Client: My target is a plasmid stabilization protein from Burkholderiaceae: MDLKFLHEALDRLETDAGFDHDLPQAVVRAYRKRLAVFRSATSRHDLLASRSLGMTCQAGGGRCRASLIDNFALVFEIVDDDSLVTVVSINSVESEMSI
My starting antibody Fv, with HC and LC each numbered sequentially, is: VH: EVQLQESGPSLVKPSQTLSLTCSVTGDSVESLILSWIRKFPGNKLEYMGYILLSGNTFYHPSLKSRISITRDTSKNQYYLQLNSVTTEDTATYYCASTEKQVWGAGTTVTVSS VL: DIVLTQSPATLSVTPGDSVSLSCRASQSVYKFLHWYQQKSHESPRLLIKYASTLESGIPSRFSGSGSGTDFTLSINSVETEDFGMYFCQQILTELPTFGGGTKLEIK

In silico complex, binder last:
């Protein structure tokens, strides 16, 4: 699937090996692994089947999250035709979806 | 070359619904991440919320019970609705695509009897 | 919630002075911090992105520094066009939040 990013630093964390934005390196490595899964997937079914991704989504296929490490979470969405994942944030706190 | 322009009433009575329109040119509303931000008379900024490419929304927790952000792809517009307004909702309202760093000029809304 | 506290609330200076504006976050936002300028009757304008990166088209007299909880916007030799409001914004979380602002005014 293709990726879009809410802001450019989220893109640069993947594409620039020396760029970490002062995030812990383990979090950046986990983030890149999750994005590799998104890029290799052909549908949301592939993503839901991934045990290492461990994703949860709001009802109706809205906002999704995947756990990283150190209490970070990757927040994203999948567009309706499964062509694109929009990467929204790397939260260090729980989102609304944690309920 | 994305351009944004707010329109709507300049005066709204307490307890009514504030409804604002943002007209978008230079790109499609479904291709942008689109926000509403307001500035209060004391020069405080509040990020009210945004709508994503999927149509899903994120709202400021203090507004969540009374805010709605929607879009109309046929008109290439997106909208703010704020229910049950009070005088504390008096502000200048901006539509924005902060990803593109494009802001509307802002529209001042006064909530008064 | 991440609270951003800006200080001072008002800074009165003469053109040619160099100044520093402070933004403190209630918890680490790493480098996920922007600085905006807003002049009277204008929309906010991005100055500094990601704590220290100068936005294209912004004069080099503006600079940003910091990471984590303490951030500084510096203006080397203030010009008359620089007077107005300055805001920091965190973009770490799903909903960005703004600081309370600093007013830069002529002495």

Consultant: All structures and effects here are computed predictions, with no binding measurements behind them.

Client: The first candidate pairs HC Asn56Ser with LC Thr93Asn. Asn56, in CDR-H2, grazes target Gly61, Gly62, Arg63 and Glu77, while Thr93, in CDR-L3, brushes target Ser89 and Asn91. Beneficial, detrimental or neutral?

Consultant: Predicted to be beneficial, so this becomes the template. Ser56 hydrogen-bonds to target Glu77, while Asn93 remains peripheral. A short hydroxyl suits a carboxylate, but neither substitution can take sole credit.

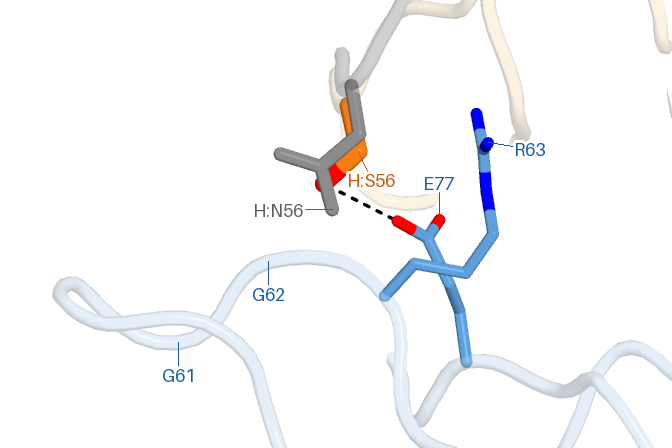
HC Asn56Ser near target Arg63 and Glu77, with the old side chain gray, the new one orange and target residues blue. Only one of the repeated predictions is pictured each time, with dashes for its possible hydrogen bonds; the text counts only contacts that most of the models share.

Client: HC Phe58, in CDR-H2, rests against target Arg63. Briefly, HC Phe58Asn and binding?

Consultant: No real effect is predicted, and the template stays. Asn58 hardly reaches Arg63, suggesting that the ring's contact contributes little.

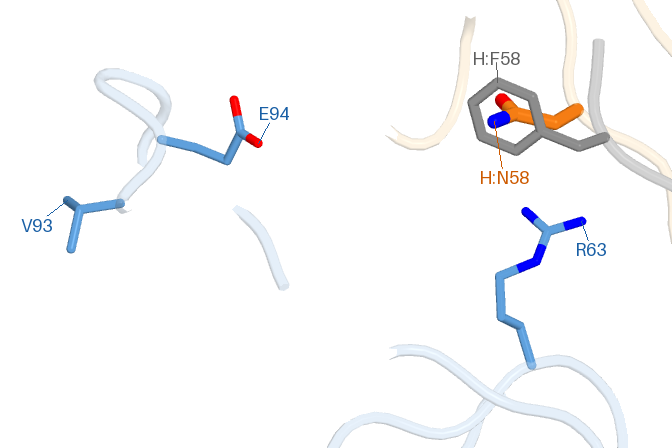
HC Phe58Asn with target Arg63, Val93 and Glu94.

Client: HC Ile33, in CDR-H1, contacts target Leu6. Is binding lost with HC Ile33Phe?

Consultant: No, predicted binding rises greatly, making this the template. Phe33 reaches target Lys4, Phe5 and Thr86 as well as Leu6. Its broad ring probably covers strand surface that isoleucine leaves open. Elsewhere, LC Tyr50 and LC Asn93 gain hydrogen bonds to target His7 and the Ser92 backbone, respectively.

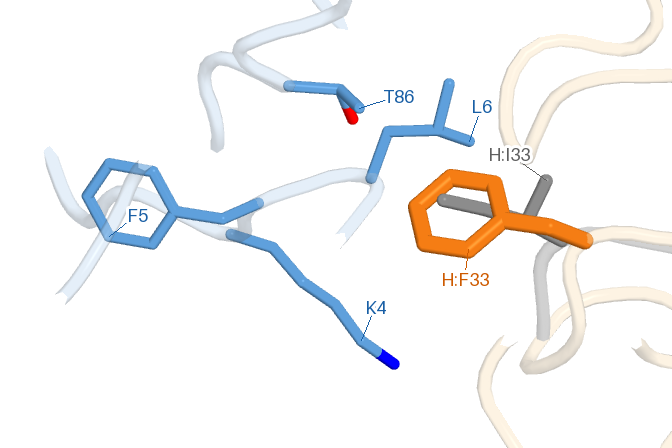
HC Ile33Phe with target Lys4, Phe5, Leu6 and Thr86.

Client: What would you anticipate from HC Ser54Leu with LC Asn93Thr? Ser54, in CDR-H2, hydrogen-bonds to target Glu77 through backbone and side chain. Asn93 lies against target Asn91 and bonds to the Ser92 backbone.

Consultant: A decline in predicted binding, so neither is kept. Both new residues make only glancing contact, and those hydrogen bonds disappear. Leucine offers a carboxylate no polar partner, and threonine may be too short, though their effects cannot be separated.

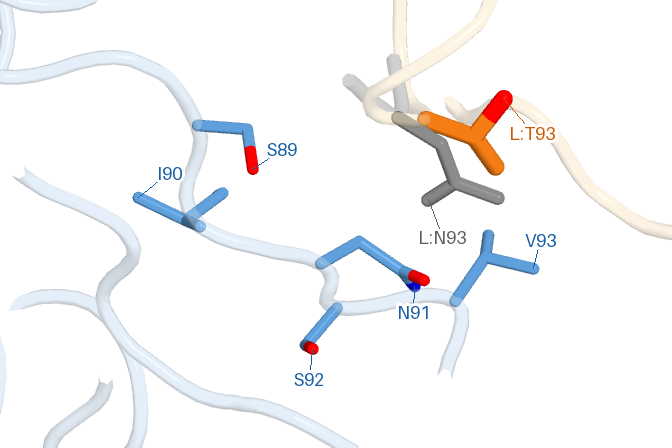
LC Asn93Thr with target Asn91, Ser92 and Val93.

Client: Returning to the ring beside target Arg63, does binding go down with HC Phe58Val?

Consultant: No, it stays level in the prediction, and we keep the template. Val58 still meets Arg63, and HC Tyr50 picks up target Leu6, while LC Asn93 loses its hydrogen bond. Position 58 appears not to need an aromatic.

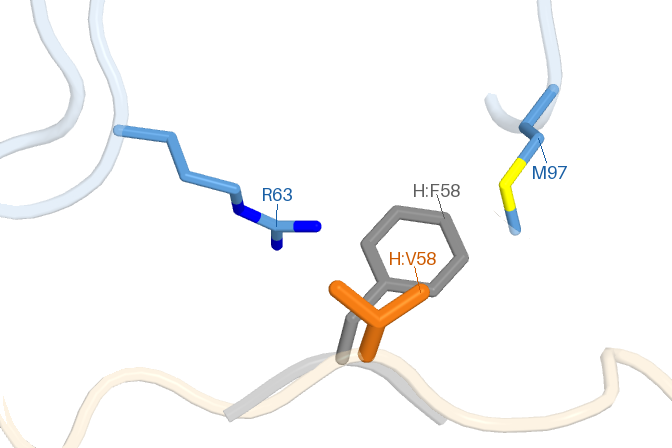
HC Phe58Val with target Arg63 and Met97.

Client: LC Lys49, a framework residue, forms a salt bridge with target Glu8. Which label fits LC Lys49Ala: beneficial, detrimental or neutral?

Consultant: Detrimental, by the prediction, so Lys49 stays. Alanine makes no lasting target contact. It lacks both the reach and the charge to pair with that helical glutamate, which likely explains the decline.

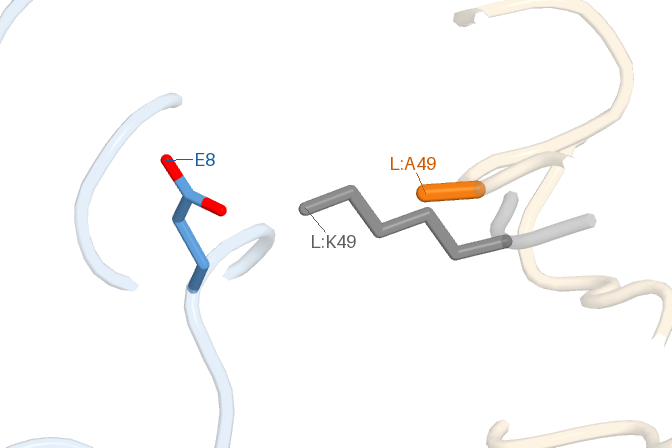
LC Lys49Ala with target Glu8.

Client: HC Phe33 covers target Lys4 through Leu6 and Thr86, and HC Phe58 meets target Arg63. In brief, what do HC Phe33Ile and HC Phe58Asp do together?

Consultant: They severely impair predicted binding and are dropped. Ile33 retains only Leu6. Asp58 forms a salt bridge with Arg63, but that does not rescue the pair. Since isoleucine and phenylalanine have already been compared alone at 33, the missing ring is the likelier cause.

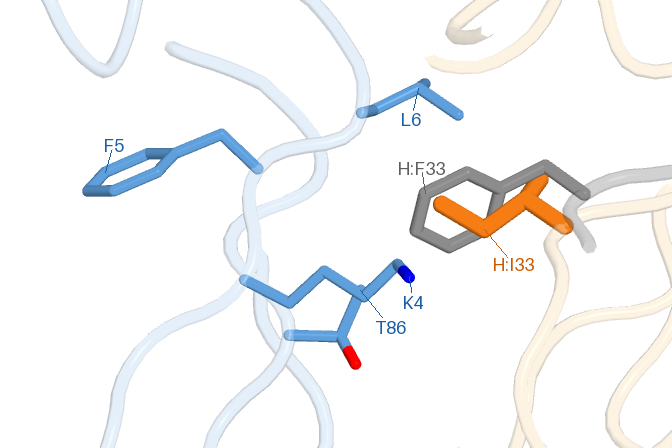
HC Phe33Ile with target Lys4, Phe5, Leu6 and Thr86.

Client: Is binding lost with HC Phe33Val plus HC Leu53Lys? Phe33 has those same four partners. Leu53, in CDR-H2, leans on target Lys4, and its backbone bonds to target Glu77.

Consultant: Yes, modelled binding declines, and the template stands. Val33 touches only Leu6, and Lys53 holds no stable contact. Reduced packing and a positive charge near Lys4 could both contribute.

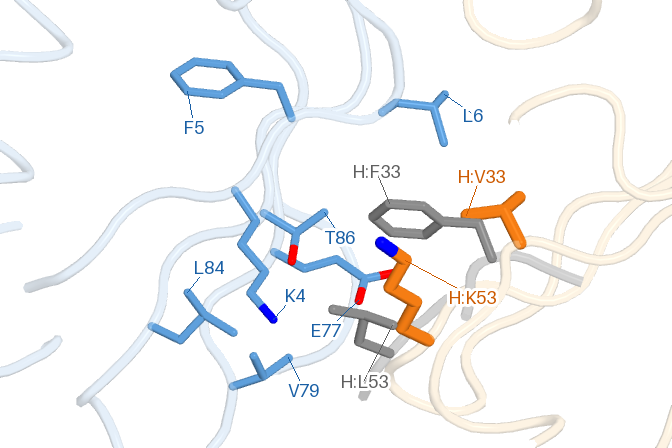
HC Phe33Val and HC Leu53Lys with target Lys4, Leu6, Glu77 and Thr86.

Client: What do you expect from HC Leu34Val with LC Asn93Ser? Leu34, in CDR-H1, has no regular target contact, whereas Asn93 engages target Asn91 and Ser92.

Consultant: Weaker predicted binding, so both are discarded. Val34 also stays off the target, while Ser93 only skims Asn91 and loses the Ser92 bond. Serine may be too short, although valine could also alter how its own loop is supported.

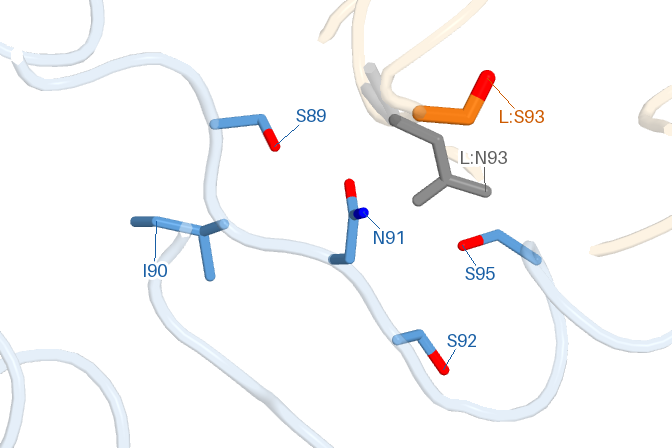
LC Asn93Ser with target Asn91, Ser92 and Ser95.

Client: Suppose LC Asn93Ser comes with HC Phe33Tyr instead, changing both the amide by target Ser92 and the ring over target Lys4 through Leu6 and Thr86. Does binding drop?

Consultant: Yes, it is predicted to drop, leaving the template unchanged. Tyr33 keeps Leu6 and Thr86 but loses Lys4 and Phe5, and Ser93 again lacks the hydrogen bond. The added hydroxyl may shift the ring, but serine alone might account for the result.

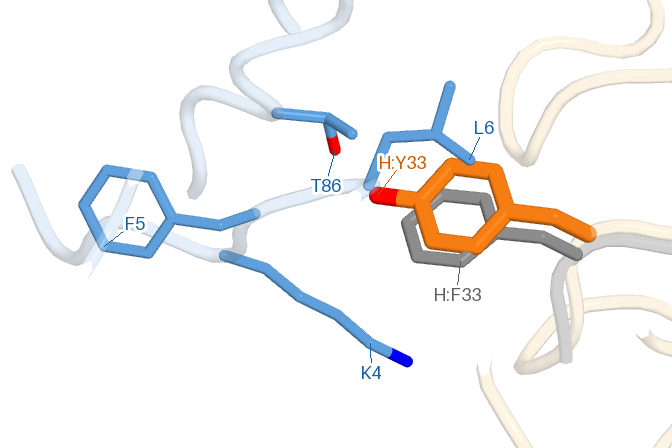
HC Phe33Tyr with target Lys4, Phe5, Leu6 and Thr86.

Client: LC Tyr30, in CDR-L1, nestles against target Leu23 and Phe72. Would you call LC Tyr30Phe beneficial, detrimental or neutral?

Consultant: Neutral in the prediction, so Tyr30 remains. Phe30 keeps both contacts and adds target Asp22. This hydrophobic patch seems to use the ring and have little need for the hydroxyl.

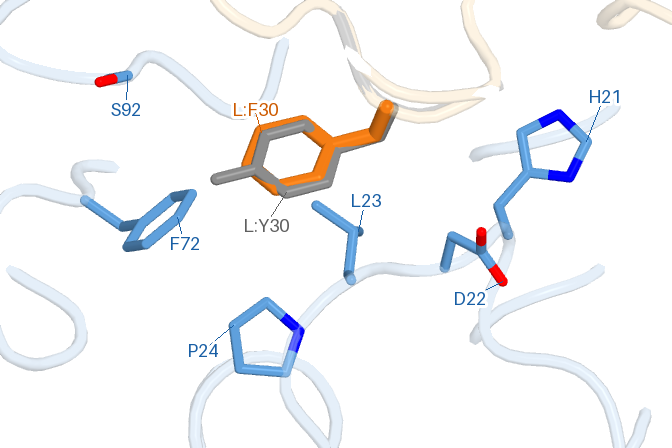
LC Tyr30Phe with target Asp22, Leu23 and Phe72.

Client: In the current template, HC Ser56 only lightly touches target Gly62, Arg63 and Glu77. Briefly, HC Ser56Lys and binding?

Consultant: It impairs predicted binding, so serine stays. Lys56 drifts toward target Gly60, Gly61 and Gly62 without pairing with Glu77, and LC Asn93 loses its Ser92 bond. A long cation may sit poorly near Arg63, though such faint contacts leave the cause uncertain.

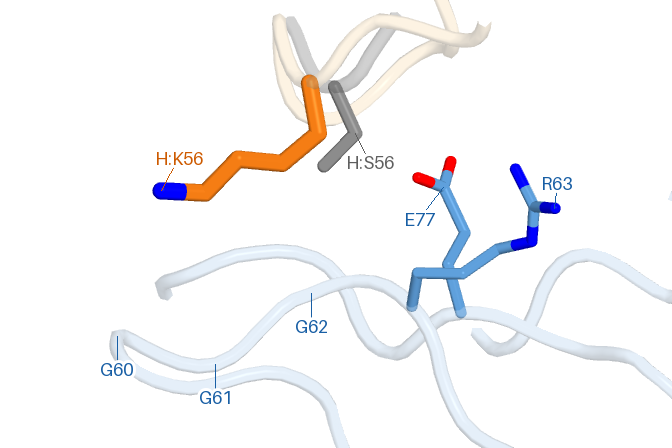
HC Ser56Lys with target Gly60, Gly61, Gly62, Arg63 and Glu77.

Client: Neither HC Thr98, in CDR-H3, nor LC Leu95, in CDR-L3, consistently touches the target. Is binding lost with HC Thr98Ile and LC Leu95Tyr?

Consultant: No, the prediction shows a gain, and this becomes the template. Ile98 settles against target Leu6, and Tyr95 hydrogen-bonds to target Arg63. HC Tyr50 also reaches Leu6, and HC Phe58 adds target Val75 and Val88. Extra hydrophobic cover and a far-reaching hydroxyl are both plausible contributors, but their shares are unknown.

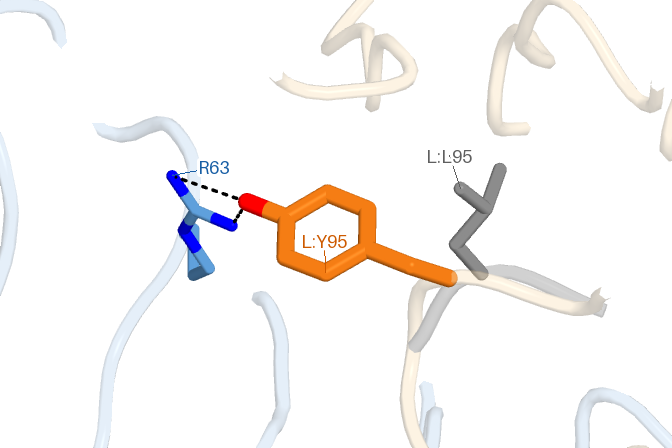
LC Leu95Tyr with target Arg63.

Client: HC Phe58 now contacts target Arg63, Val75 and Val88, while LC Leu92, in CDR-L3, skims target Ser89 through Ser92. What would you anticipate from HC Phe58Val with LC Leu92Lys?

Consultant: Essentially no change in computed binding, so neither is adopted. Lys92 hydrogen-bonds to Ser92 and the Ile90 backbone. Val58 keeps only Arg63, however, and HC Ser56 loses a bond to target Glu77. Gains and losses may cancel, or each may matter little.

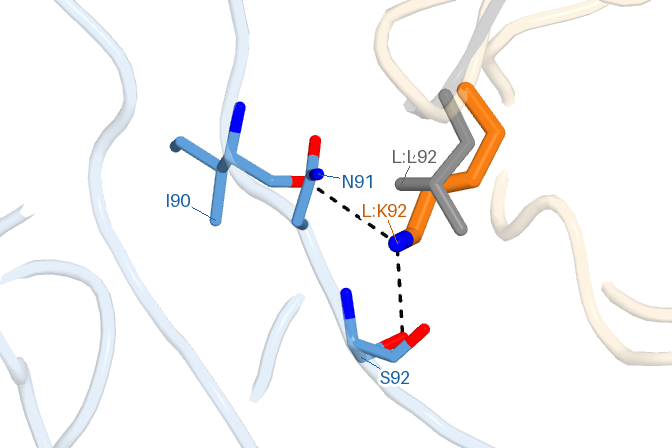
LC Leu92Lys with target Ile90, Asn91 and Ser92.

Client: HC Phe33 now sits on target Leu6 and Thr86, and LC Phe32, in CDR-L1, on target His7, His21 and Leu23. Does binding go down with HC Phe33Val and LC Phe32Ser?

Consultant: Yes, predicted binding falls sharply, and both are rejected. Val33 keeps only Leu6, which HC Ile98 no longer contacts. Ser32 trades three packing partners for a hydrogen bond to His21. Removing two rings probably leaves too much surface uncovered, though neither loss is isolated here.

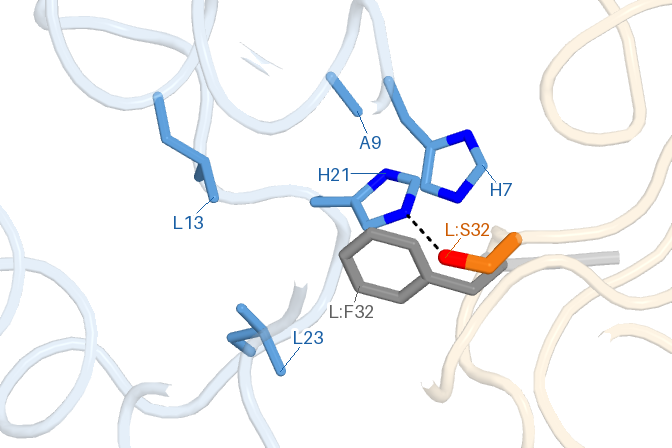
LC Phe32Ser with target His7, His21 and Leu23.

Client: Which design comes out best overall?

Consultant: The template carrying HC Ile33Phe, HC Asn56Ser, HC Thr98Ile, LC Thr93Asn and LC Leu95Tyr. Its interface is modelled with confidence, and it is predicted to bind far better than the starting Fv.

Its sequence is: VH: EVQLQESGPSLVKPSQTLSLTCSVTGDSVESLFLSWIRKFPGNKLEYMGYILLSGSTFYHPSLKSRISITRDTSKNQYYLQLNSVTTEDTATYYCASIEKQVWGAGTTVTVSS VL: DIVLTQSPATLSVTPGDSVSLSCRASQSVYKFLHWYQQKSHESPRLLIKYASTLESGIPSRFSGSGSGTDFTLSINSVETEDFGMYFCQQILNEYPTFGGGTKLEIK

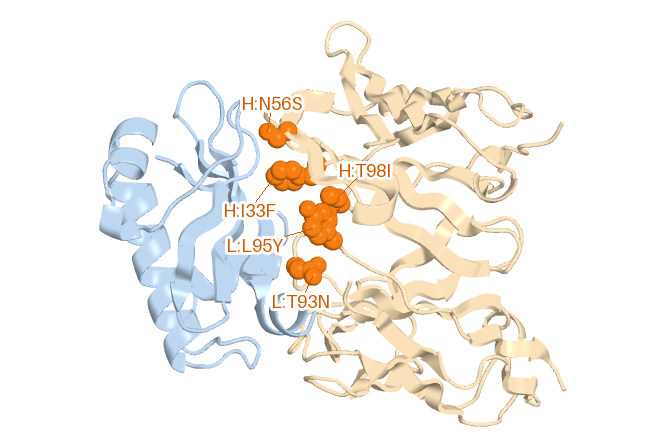
The whole final complex, with the target pale blue, the binder pale orange and side chains that differ from the start as orange spheres.

Client: What does this target want from a binder?

Consultant: Above all, the predictions favor phenylalanine at HC 33, over target Leu6 and Thr86, with HC Tyr50 and HC Ile98 also surrounding Leu6. They favor lysine at LC 49 for target Glu8, and small hydroxyls at HC 54 and 56 for target Glu77.

In the preferred design, LC Phe32 and LC Tyr50 engage target His7 and His21, while either tyrosine or phenylalanine at LC 30 covers target Leu23 and Phe72. LC Glu94 pairs with target Arg65, and LC Tyr95 bonds to target Arg63. Asparagine looks preferable at LC 93, although that evidence, like the evidence for HC 54, HC 98, LC 32 and LC 95, comes from paired substitutions. HC 58 tolerates valine or asparagine.

The predictions argue against smaller branched residues at HC 33, lysine at HC 56 and removing the charge at LC 49. They also caution against giving up aromatic packing, since a new salt bridge or hydrogen bond does not make up for it in the candidates that lose HC Phe33.